# Nanobody substitutions against a Collinsella protein

The target is the polymerase beta nucleotidyltransferase domain-containing protein from Collinsella.

Target sequence: MSDKVDAILKKSIDDVARDVPGYRSVLTRREAIAVARRVLALFPVTAAALFGSFARGEQTDKSDLDFLISFSPSARAGDVEDVRVALEYATGRGVDVVSTLDGQSRQFRDSATRDGVKILG

Starting nanobody, numbered sequentially along its chain: QVQLQESGGGLVQAGGSLRLSCAASGTISIILSMGWYRQAPGKEREFVATITQGGRTRYADSVKGRFTISRDNAKNTVYLQMNSLKPEDTAVYYCAVLVLNGIITRYWGQGTQVTVSS

Modelled complex:
Amino acid sequence: MSDKVDAILKKSIDDVARDVPGYRSVLTRREAIAVARRVLALFPVTAAALFGSFARGEQTDKSDLDFLISFSPSARAGDVEDVRVALEYATGRGVDVVSTLDGQSRQFRDSATRDGVKILG
Amino acid sequence: QVQLQESGGGLVQAGGSLRLSCAASGTISIILSMGWYRQAPGKEREFVATITQGGRTRYADSVKGRFTISRDNAKNTVYLQMNSLKPEDTAVYYCAVLVLNGIITRYWGQGTQVTVSS
């Protein structure tokens, strides 16, 4: 029983982020960064950047959020998906999390490098 | 508390198919996602596939086009249809469910063995 259960967050996402503009309904880059900073503080993340349409200010109401996230060596299996799910909940948007640029298309790598906006780290 | 019951593993020849199931029961508030991970001997547990309550899916590159994740919300059950199986798919497959009840908790299944012979 206890070996099969992890409390991946010990605090409520609502409690740490509900006072942030854009919580559950992110529309702008500024909102995305502010909400993500609060959520990512709950995870073993050493660095994070926003990229893609939100980083360029070209987002629409259908745009996903794109994050490049570096994890500490203490990160466990599932942390990437847990971060993605938590960010989707907190932003109200579809979220992609990339932990490495290796294996990504050239267009993707160029976009992440050119457009990345630092969140933390 | 949430209990997970996995089934559907076994021995299959390369090129074959298996369907895994994982049913969640117990005191469940909001399921944020259901998914599958796998662990081969001597390797780290790795992501396979996930599906949200709204039906958004994600797959590891190594299984895209061969595996399909789906869920039955009425039964709180997630499925993994595994087609065109390869020996490198051999692993213990673990169901994982993320539940929001104030905090976020991950529940793991006990694992079901999948063995793909050449």

All structures and binding outcomes here are computed by a model rather than measured.

## Trial 1: R56D and Y107I

What happens when the starting design takes R56D in CDR2 and Y107I in CDR3?

Prediction: The pair is predicted to weaken binding greatly, so the starting design remains the incumbent, the best so far. Binder Arg56 forms salt bridges with target Asp64, Glu88 and Asp96, while binder Tyr107 rests against target Val5. The variant cannot be placed reliably. Those acidic residues would plausibly repel an aspartate, though either substitution could be responsible.

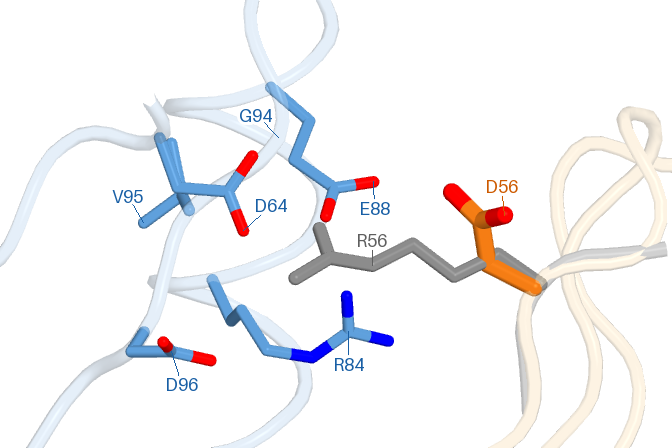
R56D overlaid on the earlier pose, with the old side chain gray, the new one orange, and target residues including Asp64, Glu88 and Asp96 blue. Only one of the repeated predictions is pictured each time, with dashes for its possible hydrogen bonds; some don't hold up in repeat predictions, and the text doesn't count them.

## Trial 2: L32I

How does L32I, in CDR1, affect binding?

Prediction: The variant falls far behind the incumbent in the prediction. Binder Leu32 lies against Val85 on a target helix, and with isoleucine no dependable pose emerges. Isoleucine is similarly hydrophobic but branches closer to the backbone, which may spoil the fit or the loop's shape.

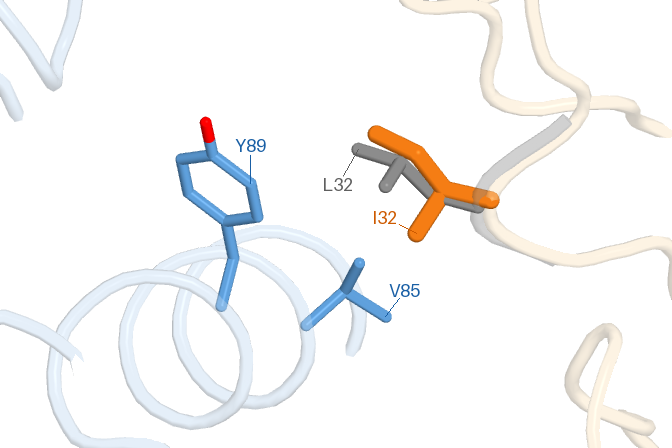
L32I superimposed on the earlier pose, beside target Val85 and Tyr89.

## Trial 3: T50Q

What does T50Q do in CDR2?

Prediction: Predicted binding is about the same, and the incumbent stays. Threonine and glutamine both sit against target Glu81, so the longer polar side chain appears to fit without adding a useful interaction.

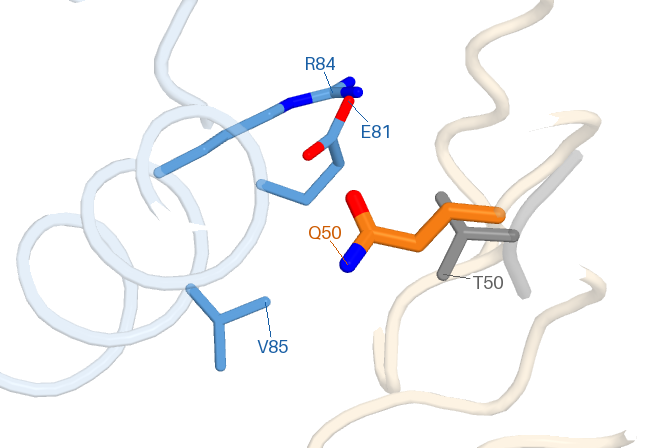
T50Q with target Glu81, Arg84 and Val85.

## Trial 4: I104M

How does the design fare with I104M in CDR3?

Prediction: It is predicted to bind more tightly and becomes the incumbent. Binder residue 104 keeps its backbone hydrogen bonds and packing with target Ile8 and Leu9. Methionine gives up target Ile13 but reaches Phe43, Asp82 and Ala86, suggesting that its flexible, unbranched chain settles better into this largely hydrophobic patch.

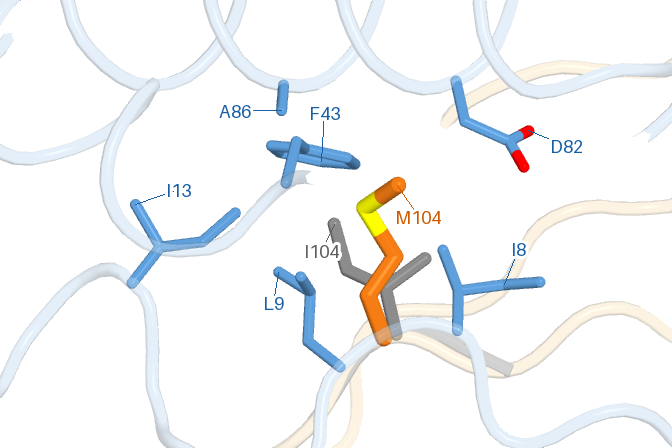
I104M among target Ile8, Leu9, Ile13, Phe43, Asp82 and Ala86.

## Trial 5: R56L and R58E

With Met104 carried forward in the binder, what follows from R56L and R58E in CDR2?

Prediction: Much weaker binding is predicted, and the incumbent is kept. The substitutions remove the salt bridges of binder Arg56 and the one between binder Arg58 and target Glu81. There is no trustworthy pose to inspect, but a glutamate facing Glu81 could add repulsion. Its effect cannot be separated from the leucine's.

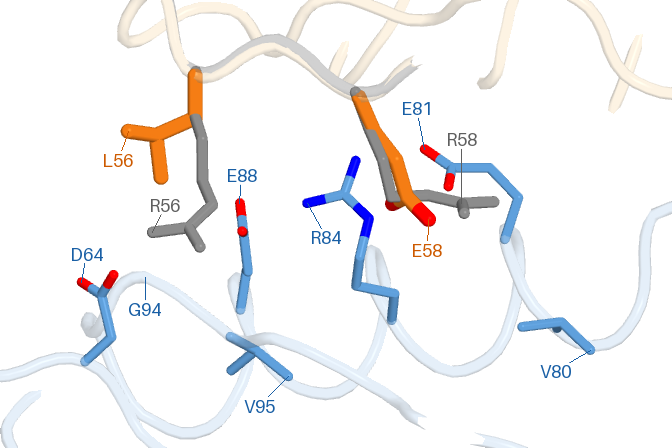
R56L and R58E laid onto the earlier pose, near target Asp64, Glu81, Arg84 and Glu88.

## Trial 6: L32P and G102S

What is the effect of combining L32P in CDR1 with G102S in CDR3?

Prediction: The combination comes out far behind in the prediction and is dropped. Binder Leu32 touches target Val85 and Tyr89 in the incumbent, whereas proline keeps only Tyr89. Binder Gly102 grazes target Ser12 and Ile13, and serine finds no stable partner.

The pose also shifts, parting binder Arg56 from target Asp96, binder Leu100 from target Tyr89, and binder Ile103 from target Lys11. Adding proline and removing glycine both restrict the backbone, so either loop may be distorted.

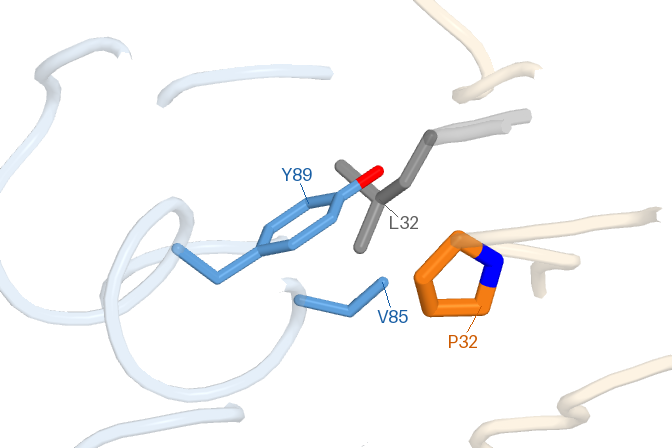
L32P beside target Val85 and Tyr89.

## Trial 7: R56G

How does the binder respond to R56G, which removes a CDR2 side chain?

Prediction: It finishes about level in the prediction, leaving the incumbent in place. Glycine loses the salt bridges to target Asp64, Glu88 and Asp96, while the backbone of binder Gly102 gains a hydrogen bond to target Ser12. The bridges may be worth little overall, perhaps because arginine also sits near the positive charge of target Arg84. Their loss alone therefore seems unlikely to explain trials 1 and 5.

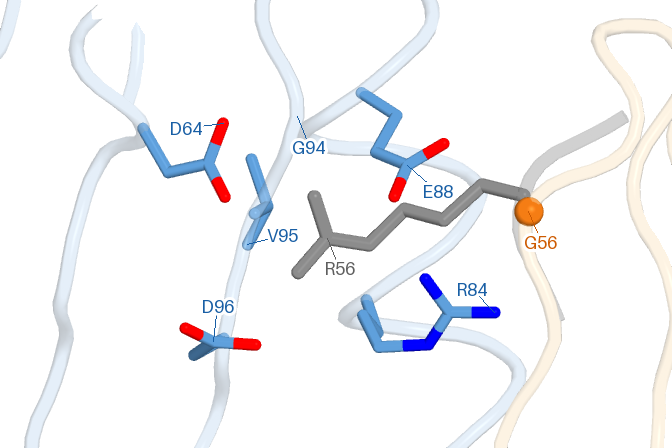
R56G with target Asp64, Arg84, Glu88 and Asp96.

## Trial 8: R56Y and R58W

What happens when R56Y and R58W put aromatic rings into CDR2?

Prediction: The variant is predicted to bind more weakly and is set aside. Binder Tyr56 lies against target Glu88 and Gly94, and binder Trp58 against target Arg84, but the salt bridges of both positions are gone. New hydrogen bonds, from binder Thr52 to target Glu88 and binder Gly102 to target Ser12, apparently fail to compensate. Since position 56 tolerates losing its charge, the likelier costs are the lost charge at 58 or the bulk of the rings.

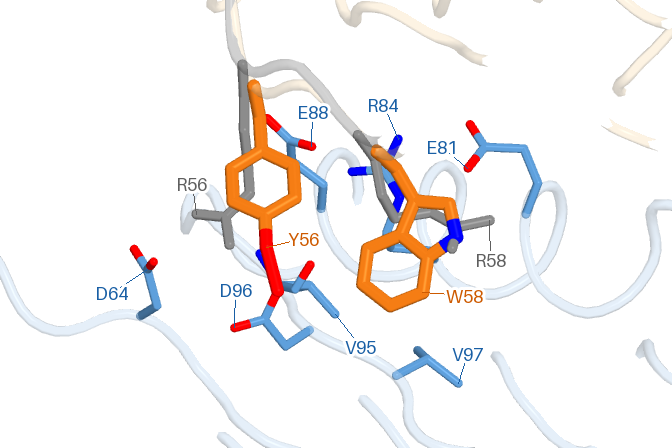
R56Y and R58W near target Glu81, Arg84, Glu88 and Asp96.

## Trial 9: R56Y and R58L

How does R56Y fare when paired with R58L?

Prediction: This pair is predicted to weaken binding sharply, and the incumbent stands. Neither new side chain can form the arginines' salt bridges, and the binder's placement is uncertain. The variant differs from that of trial 8 only at binder position 58, so leucine does worse than tryptophan in this setting, possibly because it offers target Arg84 less surface.

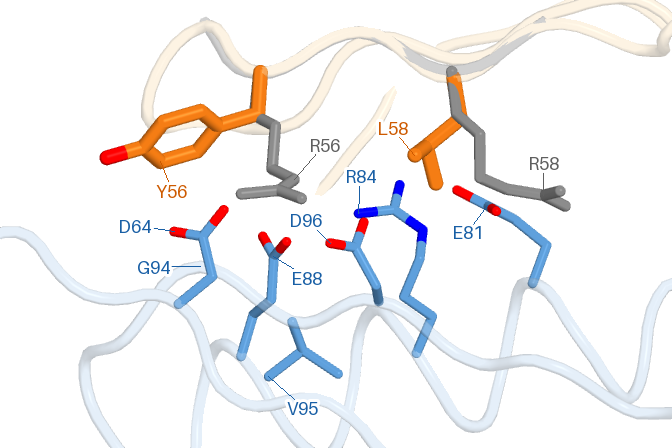
R56Y and R58L overlaid on the earlier pose, with target Glu81, Arg84 and Glu88.

## Trial 10: L100M

What does L100M do in CDR3?

Prediction: It leaves predicted binding essentially unchanged and is not adopted. Methionine preserves leucine's contact with target Tyr89 and also reaches Ile13. Either hydrophobic side chain seems adequate, and the added contact brings no evident benefit.

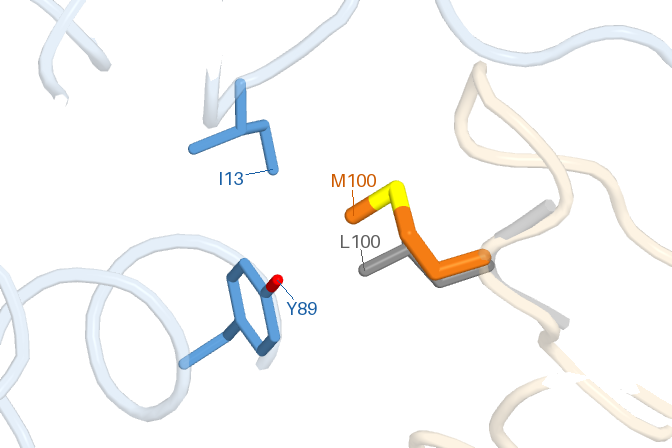
L100M with target Ile13 and Tyr89.

## Trial 11: R58D and T105M

Where do R58D in CDR2 and T105M in CDR3 leave the design?

Prediction: It lands far behind the incumbent in the prediction. Binder Arg58 pairs with target Glu81, while binder Thr105 only skims the target from Val5 to Ile8. The variant yields no reliable complex. Repulsion between the new aspartate and target Glu81 would agree with trial 5, although the methionine may contribute.

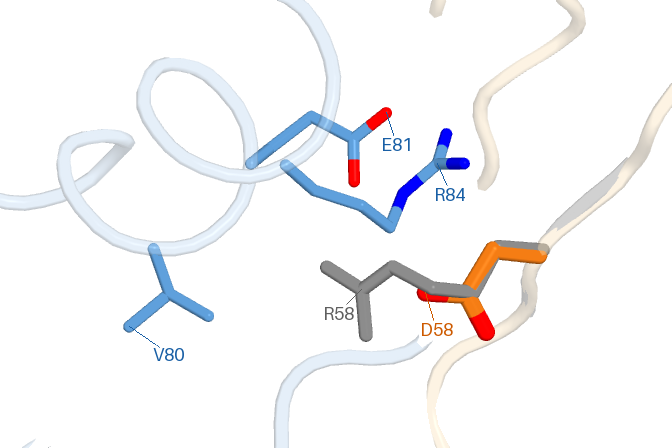
R58D superimposed on the earlier pose, beside target Val80, Glu81 and Arg84.

## Trial 12: Y107F

How does Y107F, which removes a hydroxyl from CDR3, affect binding?

Prediction: Little change is predicted, so the incumbent keeps its tyrosine. Both rings rest on target Val5, which suggests the hydroxyl is dispensable. A hydrogen bond also appears between the backbone of binder Gly102 and target Ser12, without a clear gain.

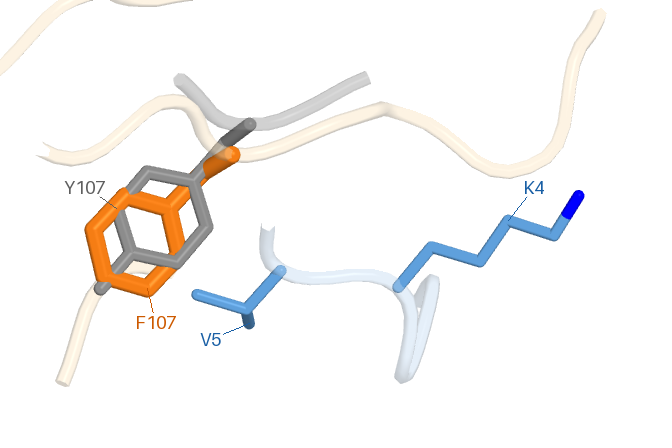
Y107F next to target Lys4 and Val5.

## Trial 13: L100I

What comes of L100I in CDR3?

Prediction: The variant is predicted to bind about as tightly as the incumbent, which is retained. Isoleucine meets target Tyr89 as leucine does. The same exchange is costly at binder position 32, so tolerance of branching appears to depend on the site.

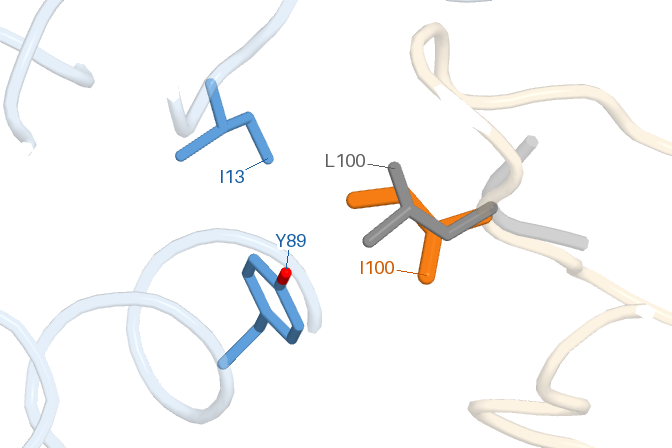
L100I alongside target Ile13 and Tyr89.

## Trial 14: I103D and M104L

What results from the neighbouring CDR3 substitutions I103D and M104L?

Prediction: Together they are predicted to strengthen binding, and the variant becomes the incumbent. Binder Ile103 lies against target Lys11, whereas aspartate only brushes Lys10. Binder Leu104 keeps target Phe43 but loses methionine's other contacts, including the backbone hydrogen bonds with Ile8 and Leu9.

The pose shifts, bringing binder Trp108 against target Ala77. Binder Leu32 leaves target Val85, binder Arg56 loses its bridge to target Asp96, and binder Arg106 loses its backbone pairing with target Asp6. These changes, mostly losses, do not explain the gain. Aspartate may suit the nearby target lysines, but neither substitution is tested alone.

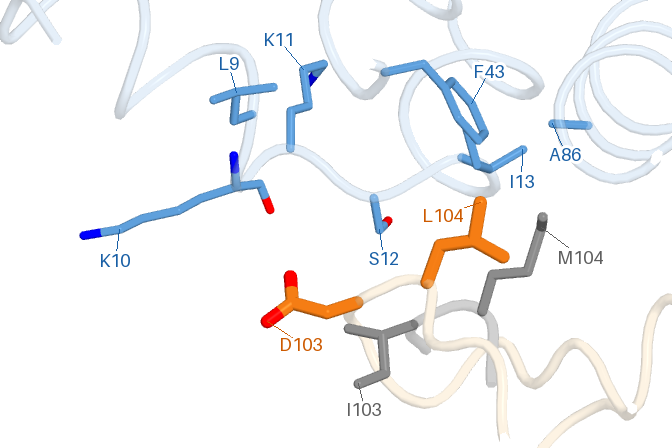
I103D and M104L with target Leu9, Lys10, Lys11 and Phe43.

## Trial 15: S33G and G102D

With Asp103 and Leu104 now in the binder, what do S33G in CDR1 and G102D in CDR3 do?

Prediction: The pair comes out ahead in the prediction, and both are carried forward. Binder Ser33 sits against target Val85, which glycine hardly reaches. Binder residue 102 goes from faint contact with target Ser12 to packing against Met1 and Ser2, hydrogen bonding with Ser2 through both backbone and side chain.

Elsewhere, binder Thr52 gains packing and a hydrogen bond with target Glu88, and binder Leu100 meets target Val5. Aspartate may secure the target's N-terminus while glycine lets the binder settle against the helix, but their separate effects are unknown.

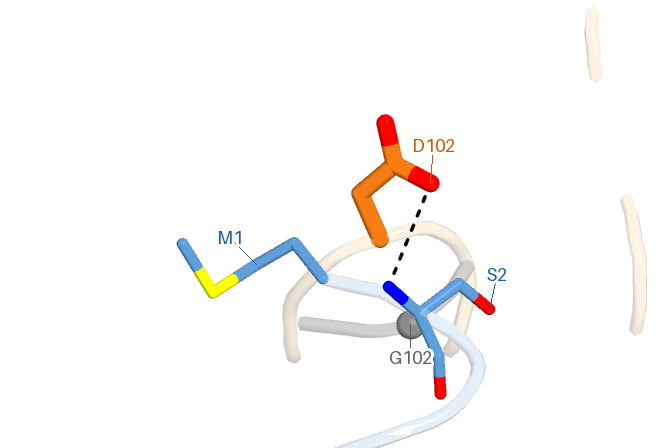
G102D beside target Met1 and Ser2, with the old binder laid onto the new pose.

## Trial 16: L100N

How does L100N, a polar substitution in CDR3, compare with this incumbent?

Prediction: The two are roughly tied in the prediction, and leucine stays. Binder Leu100 now touches target Val5, Asp6 and Leu9, while asparagine instead hydrogen bonds to Asp6. The polar interaction may offset the lost packing.

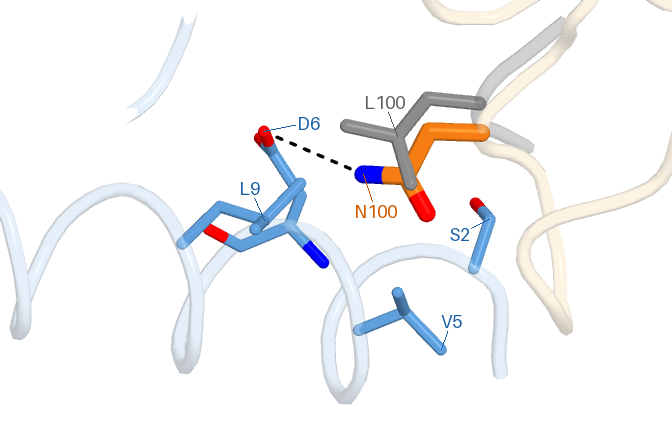
L100N among target Ser2, Val5, Asp6 and Leu9.

## Trial 17: R58K

What is the effect of R58K in CDR2?

Prediction: Modelled binding hardly moves, and the incumbent remains. Lysine still lies against target Arg84 but lacks arginine's salt bridge to Glu81. Given the setbacks of variants with neutral or acidic residues here, positive charge may matter more than that particular bridge.

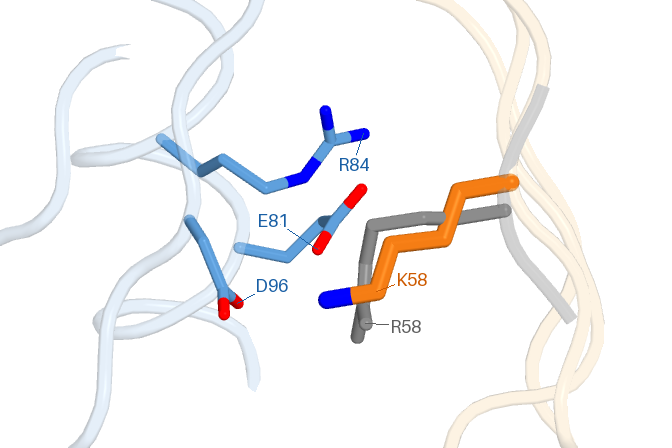
R58K with target Glu81, Arg84 and Asp96.

## The resulting design: S33G, G102D, I103D and I104L

The best design overall is the one from trial 15. It is predicted to bind far more tightly than the starting nanobody, and its interface is modelled with confidence.

Final sequence: QVQLQESGGGLVQAGGSLRLSCAASGTISIILGMGWYRQAPGKEREFVATITQGGRTRYADSVKGRFTISRDNAKNTVYLQMNSLKPEDTAVYYCAVLVLNDDLTRYWGQGTQVTVSS

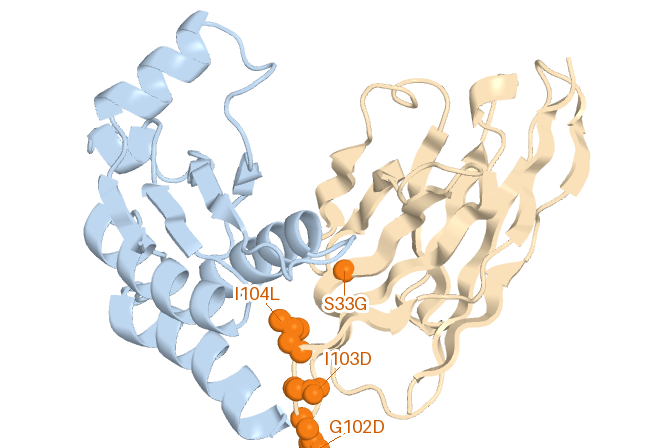
The whole final complex, with the target pale blue, the binder pale orange, and side chains that differ from the start as orange spheres.

## What this target wants from a binder

The predictions favor hydrophobic packing flanked by polar contacts along the target's Gly78 to Tyr89 stretch. Binder Tyr37, Phe47, Leu98 and Leu32 cover target Gly78, Glu81, Val85 and Tyr89, respectively. Binder Thr50 and Thr52 supply hydrogen bonds, while binder Arg58 pairs with target Glu81, and binder Arg106 with target Asp79 and Asp82. Several of these positions are never varied, so their importance is inferred from contacts alone.

In CDR3, the favored combination has aspartate at 102 against the target's N-terminus, aspartate at 103, and a hydrophobic residue at 104 that reaches target Phe43. Only methionine at 104 shows a predicted gain on its own. Leucine there, the aspartates and glycine at CDR1 position 33 all arrive in pairs.

In the designs where they are tried, the binder tolerates glutamine at 50, glycine at 56, phenylalanine at 107, and methionine, isoleucine or asparagine at 100. The predictions favor keeping leucine at 32 and arginine or lysine at 58. They argue against isoleucine at 32 and, on the less direct evidence of paired substitutions, against proline there, acidic residues at 56 or 58, and replacing both of those arginines with uncharged side chains.